User: The target is the KH-like domain of the GTPase Der from Nitrobacter winogradskyi.

Target sequence: RRVATALLNRWFQQAVAASPPPAVSGRRLKLNYATQTKARPPSFVVFCSRADAVPESYLRYLVNSLRETFDLAGTPIRITLREKA

Starting minibinder sequence: ENLLEYILENIKDPAVQEYVRYLARRMAEAGASLLDIEELFEVMQNGIEEAAPEEKLEETVENFGEMMYIIIDEWRAQ

Model: All structures and outcomes here are predictions from a model, with no experiment behind them.

User: What does R76->T do in the binder's helix 4?

Model: The starting design, our initial template, has no reliable placement on the target, so the partners of R76 are unknown. Predicted binding is weaker with threonine. The variant cannot be placed reliably either, which leaves the loss unexplained.

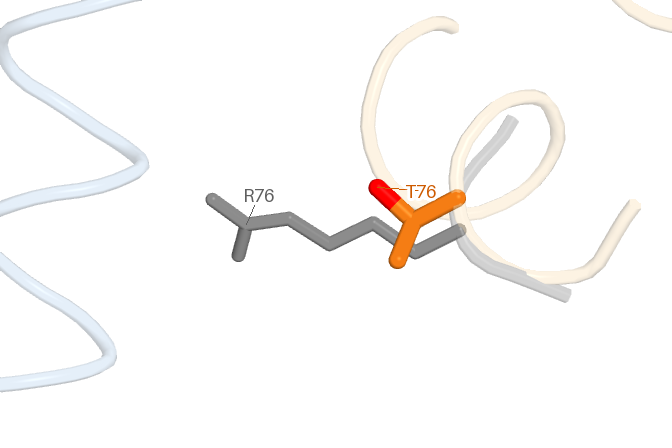
R76->T with the old binder overlaid on the new pose, the old side chain gray and the new one orange; target residues, blue elsewhere, are too distant to appear. Only one of the repeated predictions is pictured each time, with dashes for its possible hydrogen bonds; the text goes by what most predictions agree on, which may be fewer bonds.

User: How about E42->H in helix 3, with E66->L and D73->Q in helix 4?

Model: None of these acidic residues has known contacts in the template. The variant underperforms in silico. It sheds three negative charges, but its position is uncertain and no single replacement can be blamed.

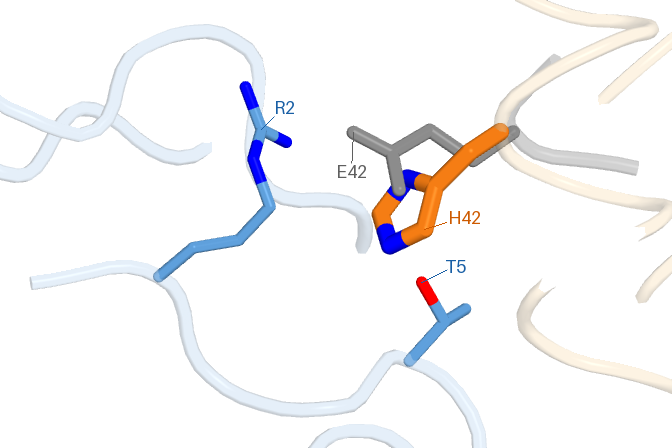
E42->H near target R2 and T5, with the old binder overlaid on the new pose.

User: And Y69->I in helix 4?

Model: What the tyrosine touches is unresolved. By the model, the variant is less likely to bind. A broad aromatic ring may serve better here than a branched side chain, though no dependable structure backs that inference.

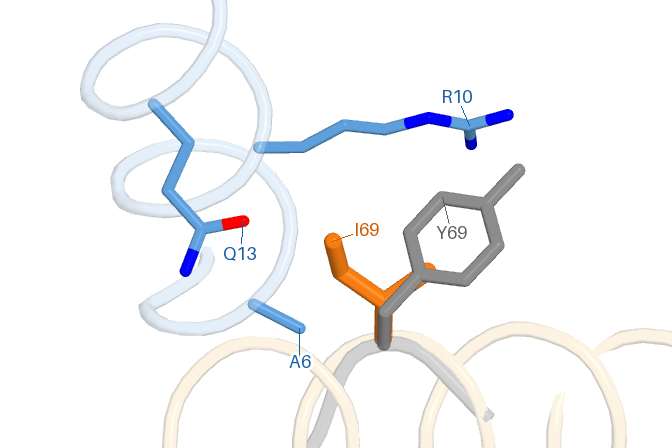
Y69->I near target A6, R10 and Q13, with the old binder overlaid on the new pose.

User: What happens with E38->Q in helix 3?

Model: E38 has no assignable partners, and predicted binding stays about the same. The docking remains uncertain; removing the charge while keeping the shape seems to matter little.

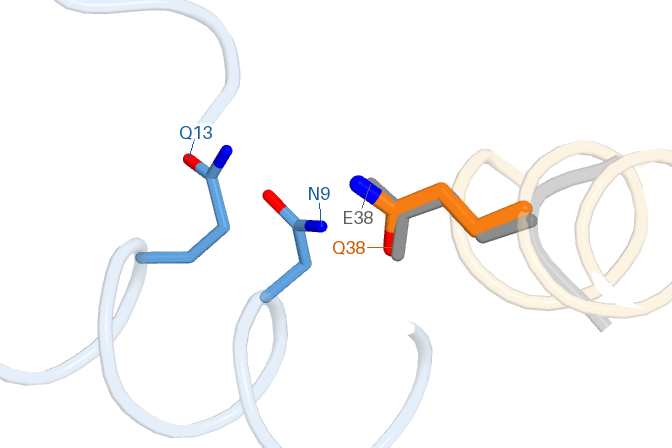
E38->Q beside target N9 and Q13.

User: What about E58->Y, E62->H and E66->Y, all in helix 4?

Model: The contacts of these glutamates are unknown. Exchanging them for rings makes predicted binding weaker, and there is no trustworthy complex to show why.

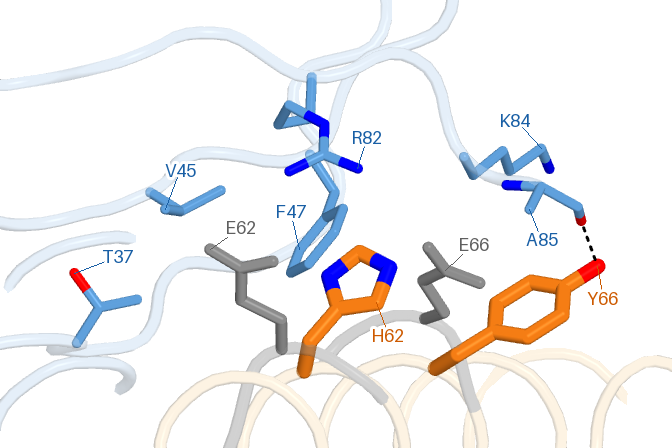
E66->Y and E62->H among target T37, V45, F47 and R82.

User: And E49->Q in helix 3 with I72->V in helix 4?

Model: Neither original residue can be located against the target. The variant performs about like the template in silico. Its placement is still unsettled, and neither replacement is kept.

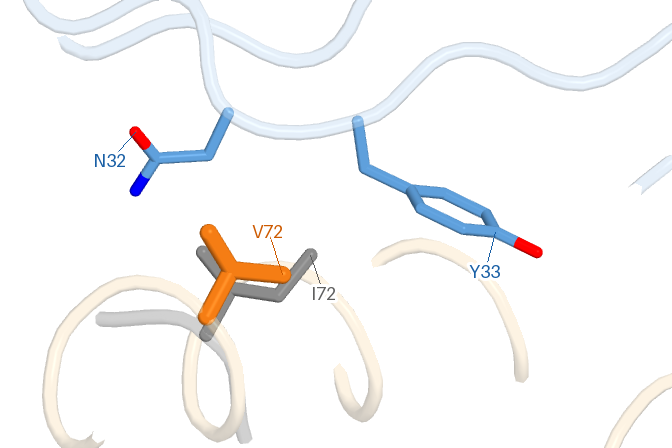
I72->V beside target N32 and Y33.

User: Suppose E49->Q comes with E42->S in helix 3 and G65->V in helix 4?

Model: Again the original contacts are unknown. This combination underperforms in silico. Valine adds bulk where glycine has no side chain, and two acids disappear, but without a credible arrangement the cause stays open.

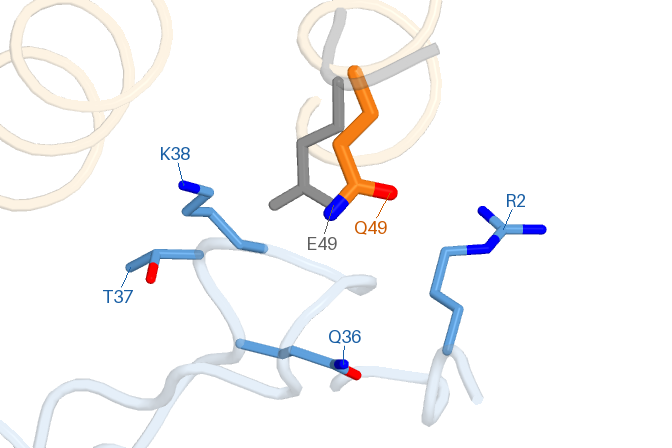
E49->Q near target R2, Q36, T37 and K38, with the old binder overlaid on the new pose.

User: What does E62->L do alone in helix 4?

Model: E62 has no defined partners in the template. Predicted binding is stronger, and this variant becomes the template. The model now settles on a complex, with L62 against target strand residues T37 and V45. Leucine probably suits their methyl groups, whereas burying a glutamate there would mean stripping water from a charge.

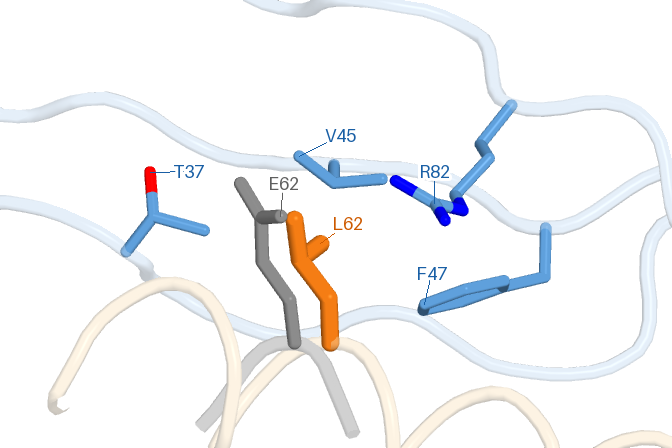
E62->L among target T37, V45, F47 and R82.

User: How does E42->R in helix 3 fare?

Model: E42 rests against target A6, near the start of a helix. The variant is less likely to bind, by the model, and loses its defined placement. Exposed backbone NH groups at a helix's beginning generally favor negative charge, so arginine may be a poor match.

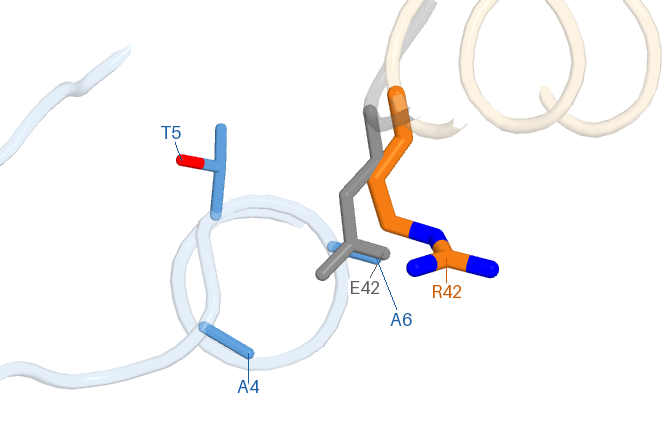
E42->R beside target A4, T5 and A6.

User: And E39->W, also in helix 3?

Model: E39 only grazes target R10. Predicted binding is essentially unchanged, so the template stays. Tryptophan finds no lasting partner, suggesting a peripheral position. Elsewhere, binder E42 gains hydrogen bonding to target T5, while binder E66 loses its salt bridge to target R82.

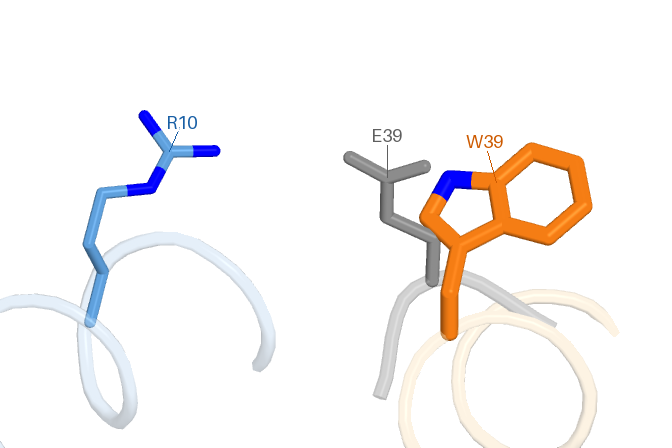
E39->W beside target R10.

User: What about Y69->F in helix 4?

Model: Y69 lies against target N32, F47, C48 and K84, with a backbone hydrogen bond to N32. The variant roughly matches the template in silico and is not adopted. Phenylalanine preserves those contacts and adds target S49, so the ring appears to matter more than the hydroxyl.

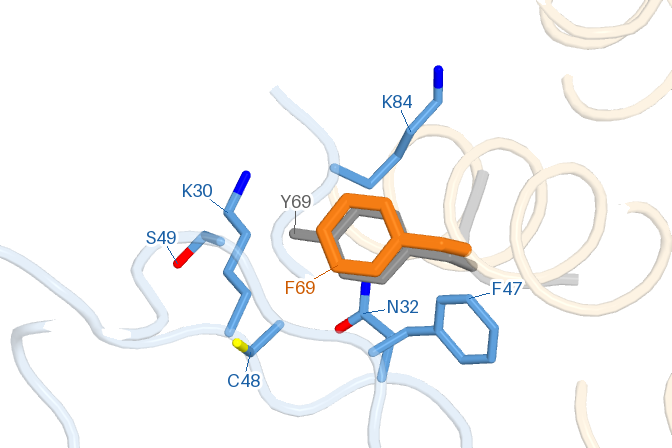
Y69->F among target N32, F47, C48, S49 and K84.

User: And next door, M68->Y?

Model: M68 leans on target Y33, in a strand. Tyrosine gives weaker predicted binding, and the complex becomes uncertain. Flexible methionine may fit a space that a rigid, wider ring cannot.

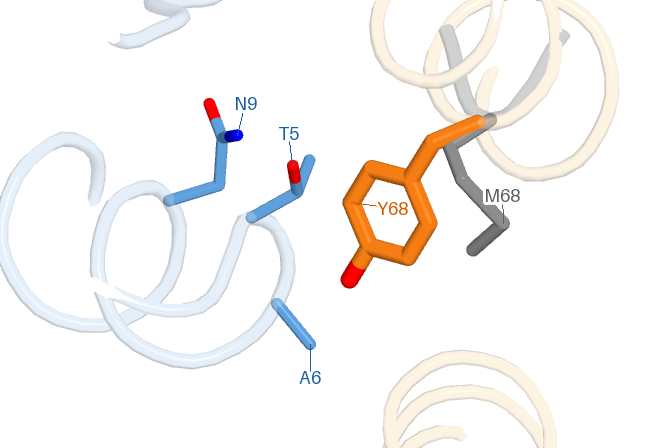
M68->Y near target T5, A6 and N9, with the old binder overlaid on the new pose.

User: What comes of L34->I in helix 3, with V61->I and I71->L in helix 4?

Model: Only V61 has a consistent partner, target T35. By the model, the variant is about as likely to bind, and the template stands. I61 still meets T35, and the other two make no lasting contact. These conservative replacements seem to preserve the hydrophobic fit, despite some shuffling of contacts elsewhere.

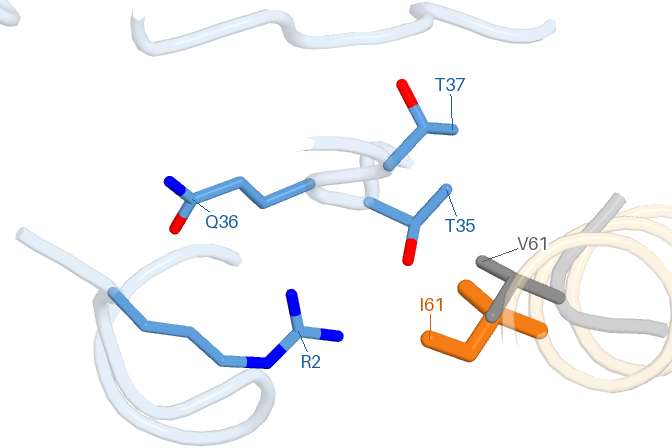
V61->I near target R2, T35, Q36 and T37.

User: How about E38->F in helix 3 with E66->D in helix 4?

Model: E38 just brushes target Q13, while E66 touches target F47 and forms a salt bridge with target R82. The variant outperforms the template by a wide margin in silico, and both replacements carry forward.

F38 spreads across target helix residues A6, N9 and Q13 and reaches target Y33. D66 keeps the salt bridge and nestles against target R82 and A85. Binder E42 also gains a hydrogen bond to the backbone of target A6. The ring plausibly covers surface that glutamate leaves open, while the shorter acid preserves charge pairing, but their contributions cannot be separated.

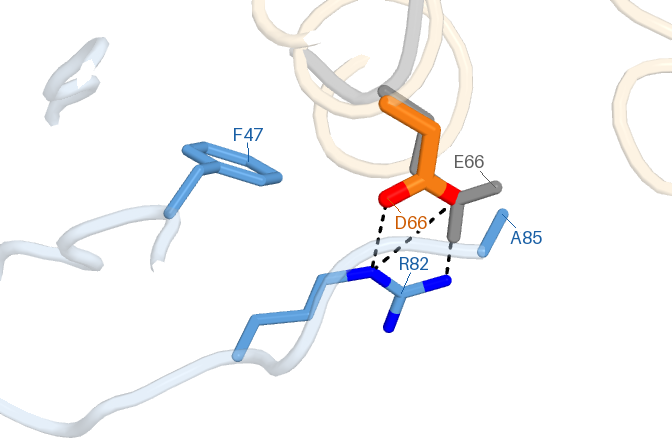
E66->D beside target F47, R82 and A85.

User: What about E42->W in helix 3, with L62->Q and D73->Q in helix 4?

Model: E42 hydrogen bonds to the backbone of target A6, L62 contacts target V45 and R82, and D73 forms a salt bridge with target K30. Predicted binding is far weaker, and no convincing complex emerges. Each replacement removes chemistry suited to its partner, so any or all could be responsible.

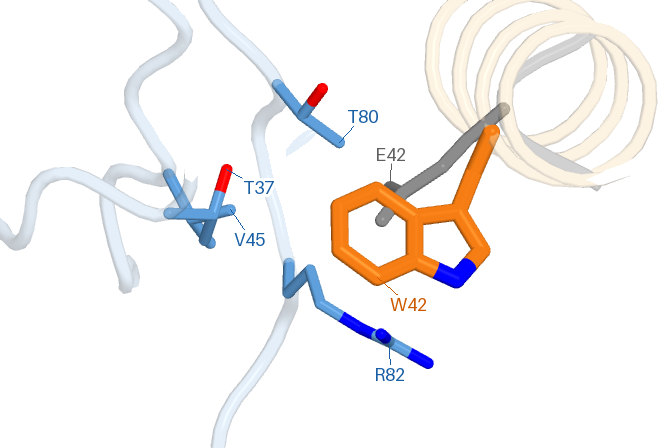
E42->W near target T37, V45, T80 and R82, with the old binder overlaid on the new pose.

User: What does V61->I do by itself?

Model: V61 sits against target T35. The variant slightly underperforms in silico and is set aside. Isoleucine keeps that contact and binder E58 reaches target T37, but binder F38 loses target Y33, and binder K12 approaches the similarly charged target R82. Those shifts might account for the small cost.

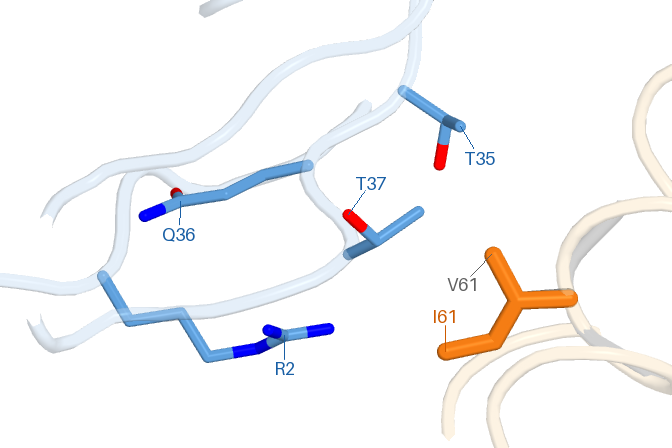
V61->I alongside target R2, T35, Q36 and T37.

User: And R76->K in helix 4?

Model: R76 hydrogen bonds to target Q13 and N32. With lysine the design is slightly more likely to bind, by the model, and becomes the template. K76 retains only the bond to Q13, and other interactions disappear, including a salt bridge between binder E39 and target R10. The contacts do not explain this gain.

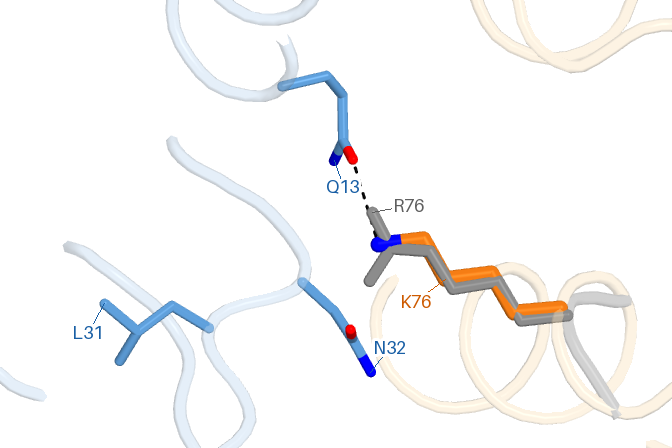
R76->K beside target Q13, L31 and N32.

User: What happens with F41->A in helix 3, plus V61->I and K76->R in helix 4?

Model: F41 has no consistent target contact, V61 touches target T35, and K76 hydrogen bonds to target Q13. Predicted binding is stronger, and all three replacements enter the template.

A41 lightly brushes target T5 and Y33, I61 spans target T35 and T37, and R76 bonds to both target Q13 and N32. Removing the bulky ring may let the helices settle differently against the target. However, F41->A never appears alone, and the single replacements slightly favor V61 and K76, so the credit belongs to the combination.

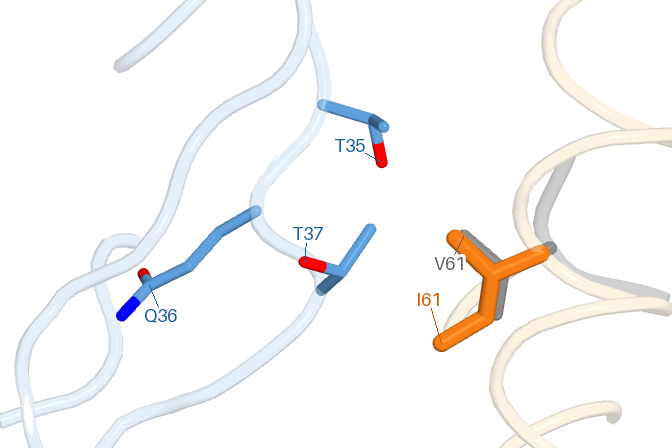
V61->I beside target T35, Q36 and T37.

User: How does I72->Y in helix 4 fare?

Model: I72 rests on target N32 and Y33. The variant is about level with the template in silico and is not kept. Tyrosine stays against N32 and hydrogen bonds to target Q13, while binder R76 loses its own bond to Q13. One interaction seems to substitute for another.

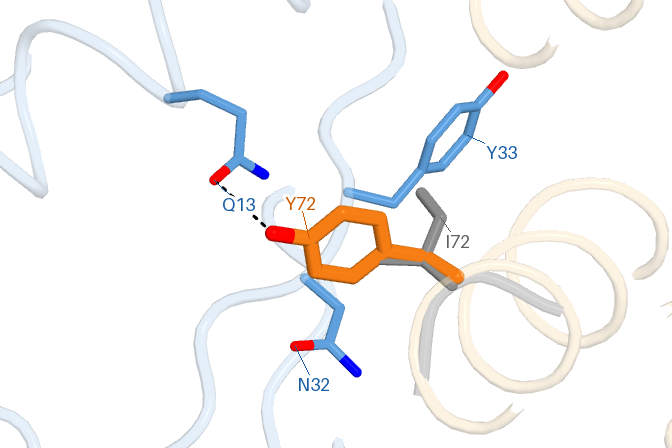
I72->Y among target Q13, N32 and Y33.

User: Which design comes out best overall?

Model: It is the template carrying E38->F, F41->A, V61->I, E62->L and E66->D, with arginine restored at position 76. Its predicted binding is far stronger than the starting design's, and its interface is modelled with confidence.

Final sequence: ENLLEYILENIKDPAVQEYVRYLARRMAEAGASLLDIFELAEVMQNGIEEAAPEEKLEETILNFGDMMYIIIDEWRAQ

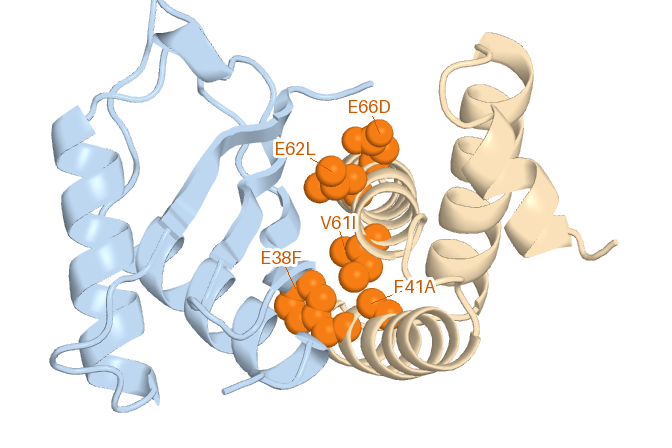
The whole final complex, with the target pale blue, the binder pale orange and side chains that differ from the start as orange spheres.

User: What does this target want from a binder?

Model: The predictions favor a hydrophobic face on helix 4 laid across the target's strands. The clearest case is leucine at binder position 62, against target T37, V45 and R82. Alongside it, binder I61 covers target T35 and T37, while binder M68 and I72 meet target Y33. Position 69 favors an aromatic ring, tyrosine or phenylalanine, near target N32 and F47. On helix 3, the favored design sets F38 against the target's helix and has a small residue at 41, though both are supported only in combinations.

Around this core, the model pairs binder acids with target bases: E49 with R2, D66 with R82, and D73 with K30. Binder E42 accepts a hydrogen bond from the backbone of target A6, and arginine or lysine at 76 reaches target Q13.

The predictions argue against arginine at binder position 42, tyrosine at 68, isoleucine at 69 and threonine at 76, and most strongly against making 62 polar while also replacing the acids at 42 and 73. Larger rings at 39 or 72 bring no predicted benefit.